# Mutating a minibinder against a Polarella glacialis protein

The target was the transcription factor MYC/MYB N-terminal domain-containing protein from Polarella glacialis.

Target sequence: MAQADIEKACKESGACYAVYWGFDEAAKVLKPIAHFNPAERLAAVKAKTGKDDLFTTESYKFTMKPGEGSVGKCYVSGEPLFFQDVDALPQDSFLRKDLAKQFGIVSIAMKPFGKGVLEVGSAEKWDVCVWASSQCIRDLIV

Starting binder: MIELKLTYDGRTATIYVFEKDLESTLEFLIKEYGDRVKIRNPGGANSDKSYTPKEMLELVKLNQ

Predicted structure:
Amino acid sequence: MAQADIEKACKESGACYAVYWGFDEAAKVLKPIAHFNPAERLAAVKAKTGKDDLFTTESYKFTMKPGEGSVGKCYVSGEPLFFQDVDALPQDSFLRKDLAKQFGIVSIAMKPFGKGVLEVGSAEKWDVCVWASSQCIRDLIV
Amino acid sequence: MIELKLTYDGRTATIYVFEKDLESTLEFLIKEYGDRVKIRNPGGANSDKSYTPKEMLELVKLNQ
């Protein structure tokens, strides 16, 4: 998984971040192994919080077993996943709910990509049209 | 939110959308994919039944 692919997916979807989750064979968990934030997102978070902490960098504190959480379920099913608003989900359906609320993340999309899971998300509510217009259901790219 | 499983050309995706946006979601799917996309609602009464977007929209309107 090249960093350029992660950045392209983020920019083409209009997302404010991307995280790539890789499977750690030794630990038997998915964990973040690459991420991207557009410059405007970095500036916005810094201006609002005065800190360099980001939803992406804080996500490195999480691991997901296969089948655990949204990332783990996407990994096992091999099926893309779209949440219009993660704050409306039960906590056990989305393990990073408090973190997403802290950083103002609203919509999240995930898909299998390479040997892992590519995640993008937005601080704005996406409708299905926005999600689908940059992603053909047939090819289903985040 | 409501869970929908969308199947197109043998590939399946899962989406979670607000119920208030369900009609507009189905109208978009009718326009862009017609009968080529099939939809299941796993949390619904007929969780194993696949619908076209038009069929599901008709059911939604009957229950208003």

All structures and binding effects described here were computed, and none was measured experimentally.

## Mutant 1

Following Y8R, T12A and F18M, the binder was predicted to bind about as tightly as the starting design, which remained the running best. F18, in a binder loop, had rested against target Q84, D85, A88 and K125; methionine kept only the backbone hydrogen bond to Q84. A12 still met target E79, and R8 gained a hydrogen bond to the target's V142 backbone, so gains may have offset losses.

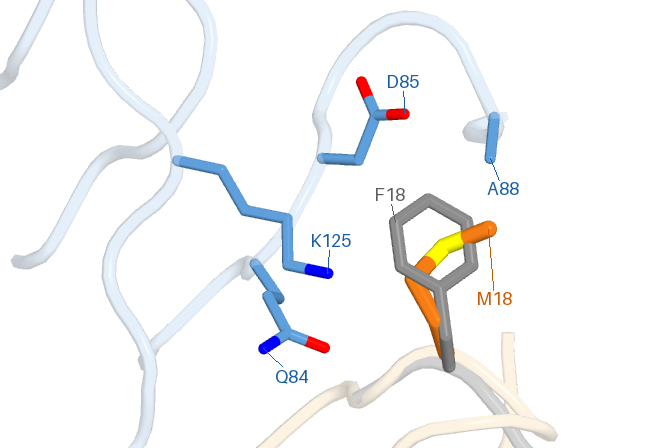
F18M beside target Q84, D85, A88 and K125, with the old side chain gray, the new one orange and target residues blue. Only one of the repeated predictions is pictured each time, with dashes for its possible hydrogen bonds; only those that persist from model to model count as bonds in the text.

## Mutant 2

The L6K, R11T, A13K, Y16F mutant's predicted affinity was far below that of the running best. It could not be placed reliably on the target. A13, on the binder's second strand, had nestled against target P80, W131 and L140, a nonpolar patch that probably suited lysine poorly, though no mutation was tested alone.

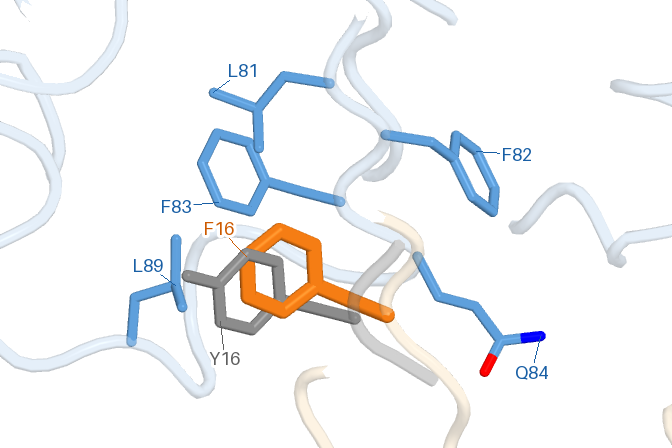
Y16F near target L81, F82, F83, Q84 and L89, with the mutant overlaid on the earlier pose.

## Mutant 3

Introducing V17H, K20A and D21H gave a large decline in predicted binding. On the binder's first helix, A20 removed a positive charge near target K125, but H21 gave up aspartate's salt bridge to that lysine, keeping only the hydrogen bond to target Q84. Binder residue 17 also shifted from target Q84 to V128. The lost salt bridge was one plausible cost.

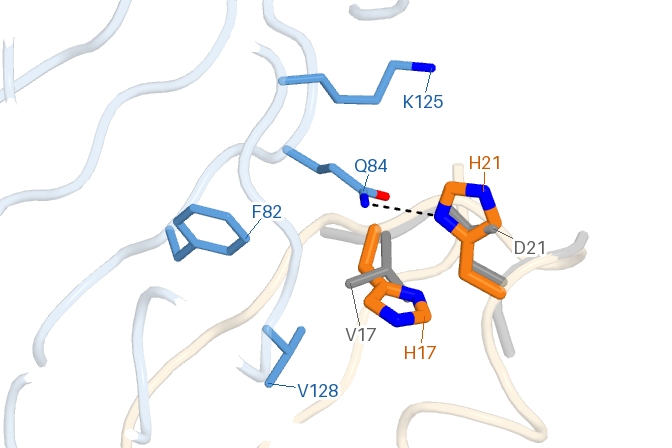
D21H and V17H with target F82, Q84, K125 and V128.

## Mutant 4

After K5L, K20I, D21E and Y33R, the binder was expected to bind much less tightly. E21 preserved the bonds to target Q84 and K125, and R33 reached target I141 and V142, while L5 lost lysine's salt bridge to target E79. These contacts did not readily explain so large a drop, but an acid at binder position 21 was evidently no guarantee.

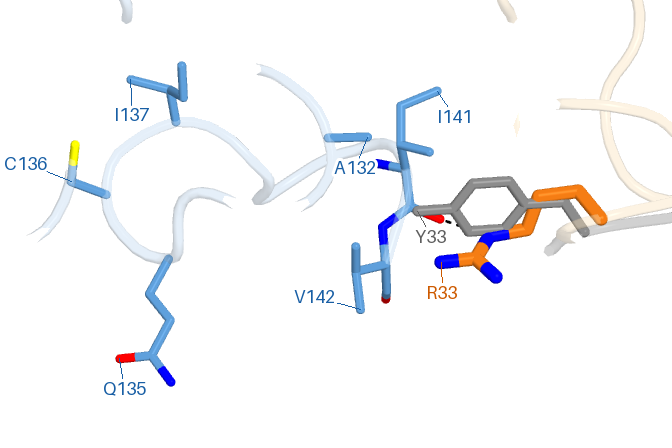
Y33R with target A132, Q135, C136, I137, I141 and V142.

## Mutant 5

Compared with the running best, the I15F, R40K, P42I mutant had a lower modelled affinity. Binder positions 40 and 42 stayed clear of the target. On the second strand, F15 kept isoleucine's contacts with target F82 and W131 and added I137, but binder A13 lost touch with W131. The larger ring may have crowded its neighbours.

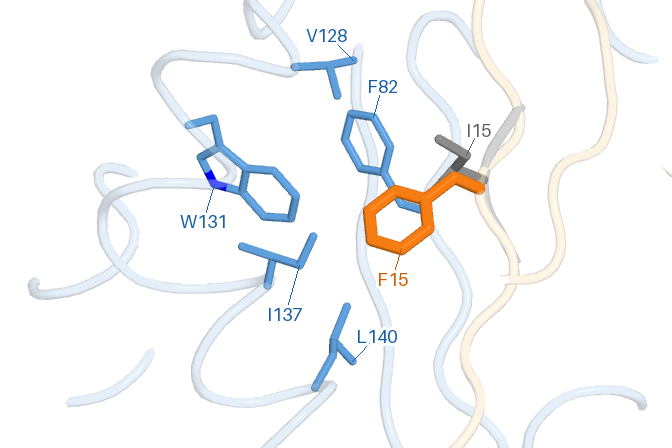
I15F among target F82, V128, W131, I137 and L140.

## Mutant 6

With M1Y, T14R, I15R and Y16F came a steep fall in predicted binding. No dependable complex emerged. Binder residues 14 and 16 had hydrogen-bonded to the backbone of target P80, F82 and Q84, pairing strand with strand. Between them, I15 had faced the target's aromatic F82 and W131, where burying a charged arginine would probably be costly.

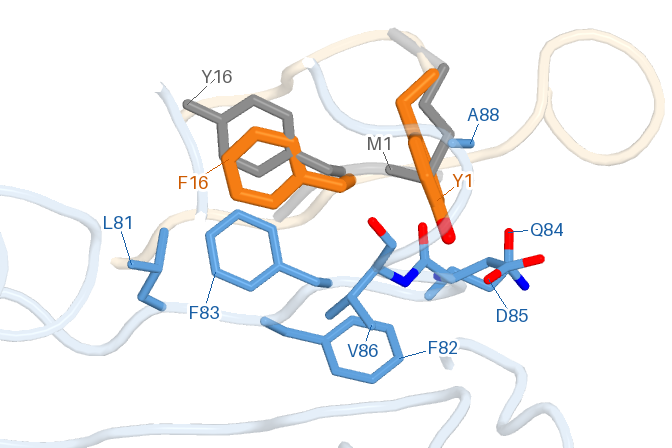
M1Y and Y16F near target L81 to V86 and A88, with the mutant overlaid on the earlier pose.

## Mutant 7

Following Y8Q, R11Y, A13I and L29F, the binder was predicted to bind less tightly. I13 reached target I137 and I141 but left W131, and Y11 lost arginine's hydrogen bond to the target's R138 backbone. F29, on the binder's first helix, newly met target V128. The added nonpolar contact apparently did not make up for the other changes.

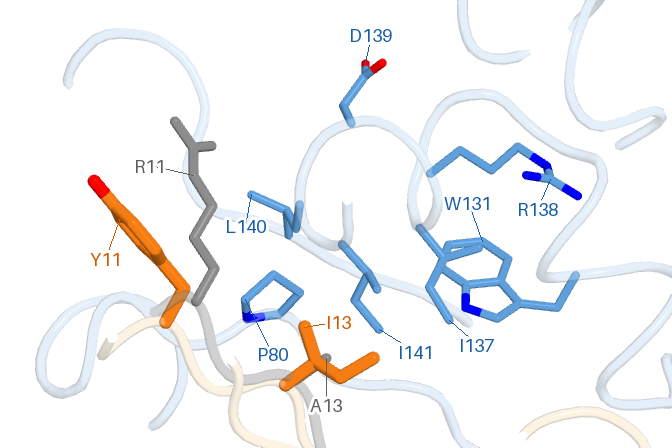
A13I and R11Y with target P80, W131 and I137 to I141.

## Mutant 8

The computed affinity of the K5L, T12L, I15G, D21N mutant was far lower than the running best's. Its position on the target was uncertain. Glycine removed the side chain that had covered target F82 and W131, and could also have loosened the strand. L5 and N21 lacked the charges that had paired with target E79 and K125.

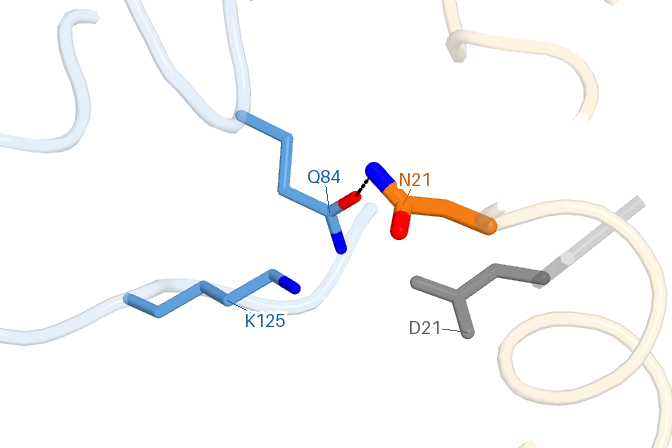
D21N beside target Q84 and K125.

## Mutant 9

Introducing Y16F, F18R and Y33F improved predicted binding, and this mutant became the running best. F16 retained the strand pairing and lay against target L81 as well as F83. R18 kept the backbone bond to target Q84 and sat beside D85, a plausible partner for its charge, although target K125 was also close. F33 settled against target I141, whereas tyrosine had only grazed A132.

Dropping two hydroxyl groups may have suited these nonpolar surfaces, but the credit could not be divided. Binder K5's salt bridge to target E79 disappeared, suggesting it was dispensable.

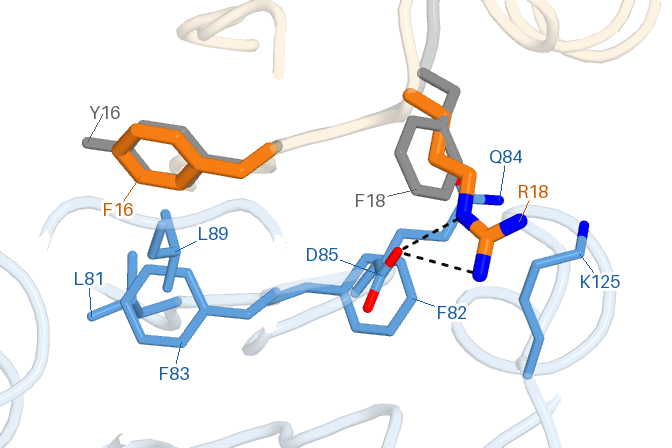
F18R and Y16F with target L81 to D85, L89 and K125.

## Mutant 10

After A13Y, I15V and V17A, the binder was expected to bind much more weakly than the new running best. Y13 added target I137 to alanine's contacts, but the shorter V15 no longer reached target V128, and A17 only brushed target Q84. Binder F33 also left target I141. Enlarging one side chain while trimming two may have spoiled the strand's fit.

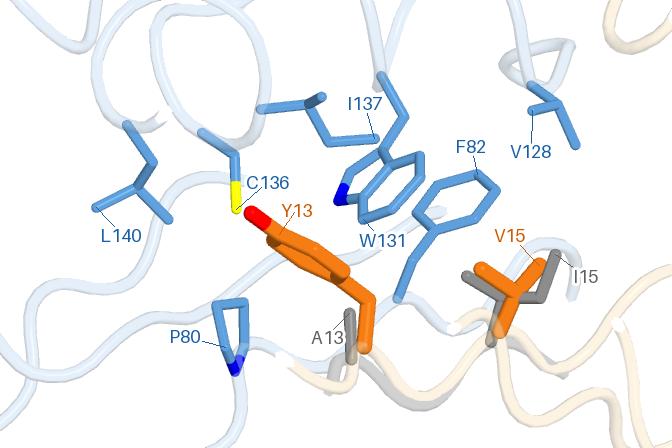
A13Y and I15V with target P80, F82, V128, W131, C136, I137 and L140.

## Mutant 11

The L6R, T14P, F16N, T25N mutant fell far short of the running best in predicted affinity. No binding arrangement could be assigned with confidence. Proline lacks the backbone NH needed for strand pairing, which T14 had made with target P80 and F82. The other mutations put charged or amide groups where the binder had met target W131, L81, F83 and V128.

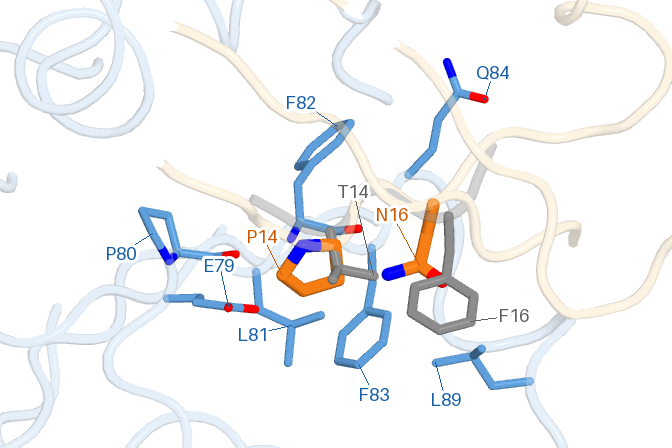
F16N and T14P near target E79 to Q84 and L89, with the mutant overlaid on the earlier pose.

## Mutant 12

Making R11P, A13N, I15Y and F16V brought a large loss of predicted binding. The model found no convincing placement. All four lay on the binder's pairing strand: proline could have distorted it, N13 and Y15 brought polar groups toward target W131, and valine offered less cover for target L81 and F83.

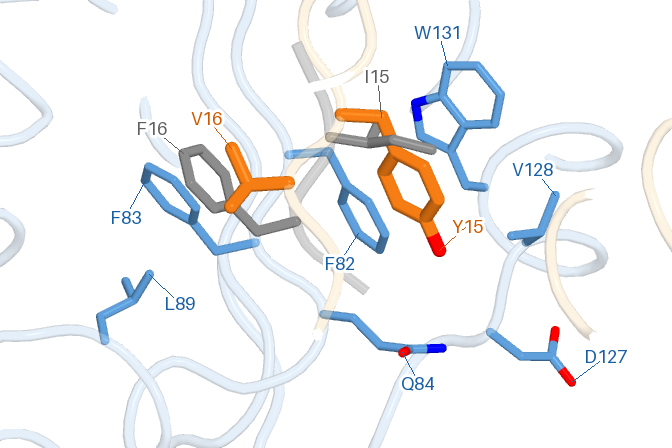
F16V and I15Y with target F82, F83, Q84, L89, D127, V128 and W131.

## Mutant 13

Following T12S, K20E, T25S and L29F, the binder was predicted to bind more tightly, and all four were carried into the running best. S12 hydrogen-bonded to target E79, which threonine had simply leaned against, and binder T14 gained a bond to it too. S25 stayed on target V128 and F29 joined it, while binder I15 withdrew. E20 made no lasting contact.

Hydroxyls beside a carboxylate and a ring against valine both made chemical sense. However, L29F had also appeared in mutant 7, so it did not ensure a gain.

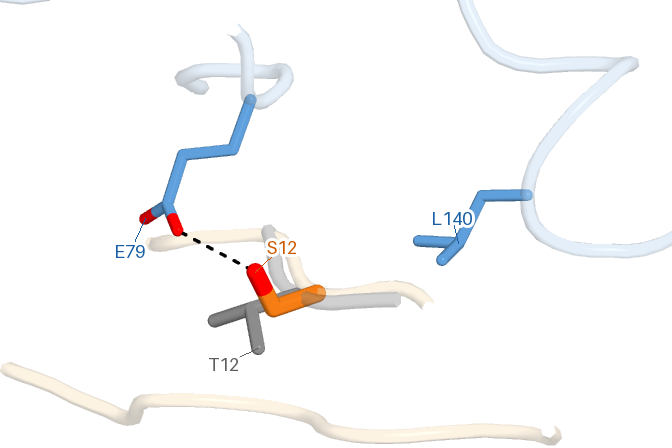
T12S with target E79 and L140.

## Mutant 14

Relative to this running best, the M1Y, K5R, Y8F, F29Y mutant had a much lower computed affinity. It yielded no trustworthy bound structure. The binder's flexible M1 had fitted against target F83, Q84, D85 and L89, where a rigid ring might not. Y29 also added a hydroxyl to a side chain that had faced the target's nonpolar V128.

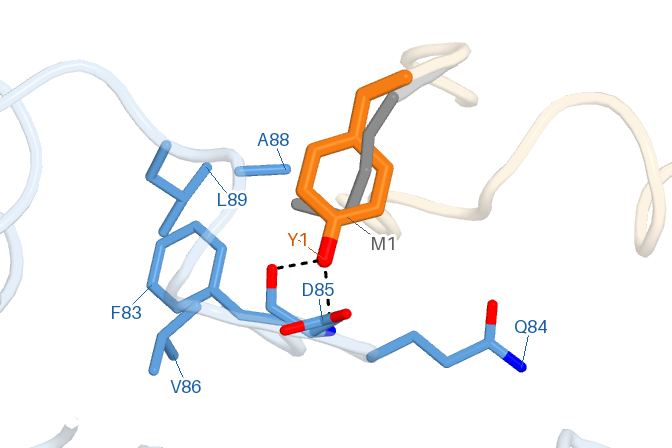
M1Y with target F83, Q84, D85, V86, A88 and L89.

## Mutant 15

Introducing Y8F, V17F, R18Q and D21F sharply reduced predicted binding. F8 gained target I137, L140 and I141, F17 added target V128, and Q18 hydrogen-bonded to target K125. But F21 lost aspartate's bonds to target Q84 and K125, and binder S12 and T14 lost theirs to E79. More nonpolar contact seemingly could not replace these polar links.

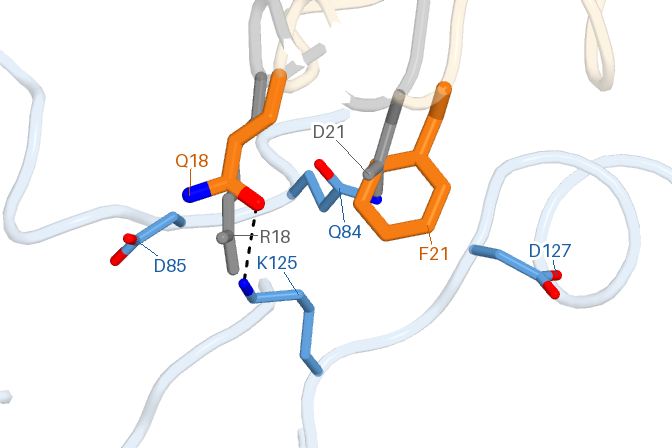
R18Q and D21F with target Q84, D85, K125 and D127.

## Mutant 16

After S12G, I15L, F16R and F28G, the binder was expected to bind far less tightly. G12 could not reproduce serine's bond to target E79, L15 exchanged target W131 for V128, and R16 left target L81. G28 removed the helix's ring from target V128, C129 and A132. The backbone bonds at binder position 16 survived, suggesting that they alone were insufficient.

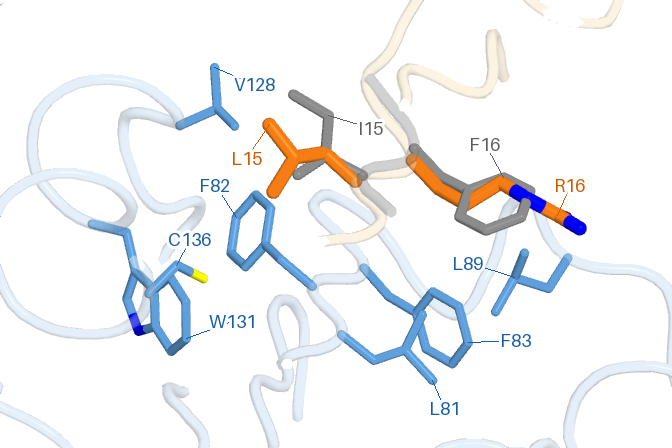
F16R and I15L with target L81, F82, F83, L89, V128, W131 and C136.

## Mutant 17

The predicted affinity of the R11K, A13D, I15V, F16L mutant was far below the running best's. K11 lost arginine's hydrogen bond to the target's D139 backbone, and L16 no longer reached target L81, though V15 kept isoleucine's partners. D13 placed a carboxylate against target P80, W131 and L140, probably at the cost of shedding water without finding an opposite charge.

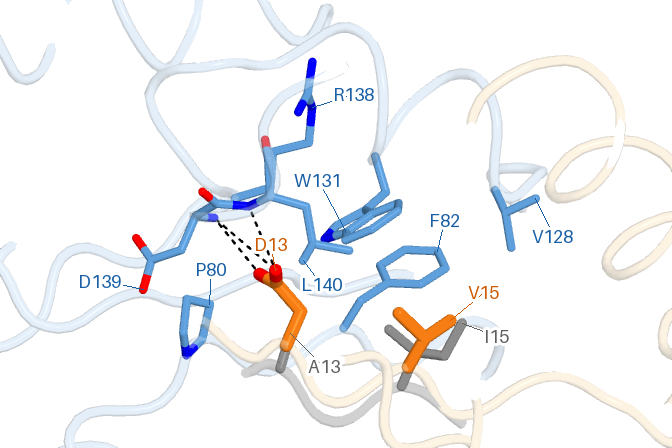
A13D and I15V with target P80, F82, V128, W131, R138, D139 and L140.

## What the target wants from a binder

The best design overall was mutant 13, predicted to bind far better than the start. It carried T12S, Y16F, F18R, K20E, T25S, L29F and Y33F.

Final binder: MIELKLTYDGRSATIFVREEDLESSLEFFIKEFGDRVKIRNPGGANSDKSYTPKEMLELVKLNQ

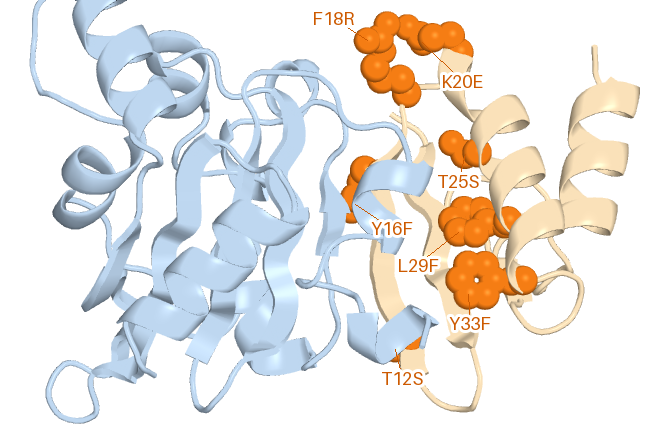
The final complex, with the target pale blue, the binder pale orange and side chains that differ from the start shown as orange spheres.

Because mutations always came in groups, each preference below is an inference. The predictions favored a binder strand paired through T14 and F16 with the backbone of target P80, F82 and Q84. Along that strand, they favored a small alanine at 13 and isoleucine at 15 against target W131, and phenylalanine at 16 over target L81 and F83. Every mutant that changed binder position 13 or 15 scored below the running best in predicted binding.

Around this core, the predictions favored binder hydroxyls at 12 and 14 for target E79, aspartate at 21 for target Q84 and K125, and arginines at 11 and 18 near the target's D139 backbone and D85. They also favored phenylalanines at binder positions 28, 29 and 33 over target V128, C129, A132 and I141, with M1 and V17 retained beside target Q84.

The changes to avoid, by these predictions, were charge or extra bulk at binder positions 13 and 15, proline or glycine in the pairing strand, and giving up polar links merely to add nonpolar contact.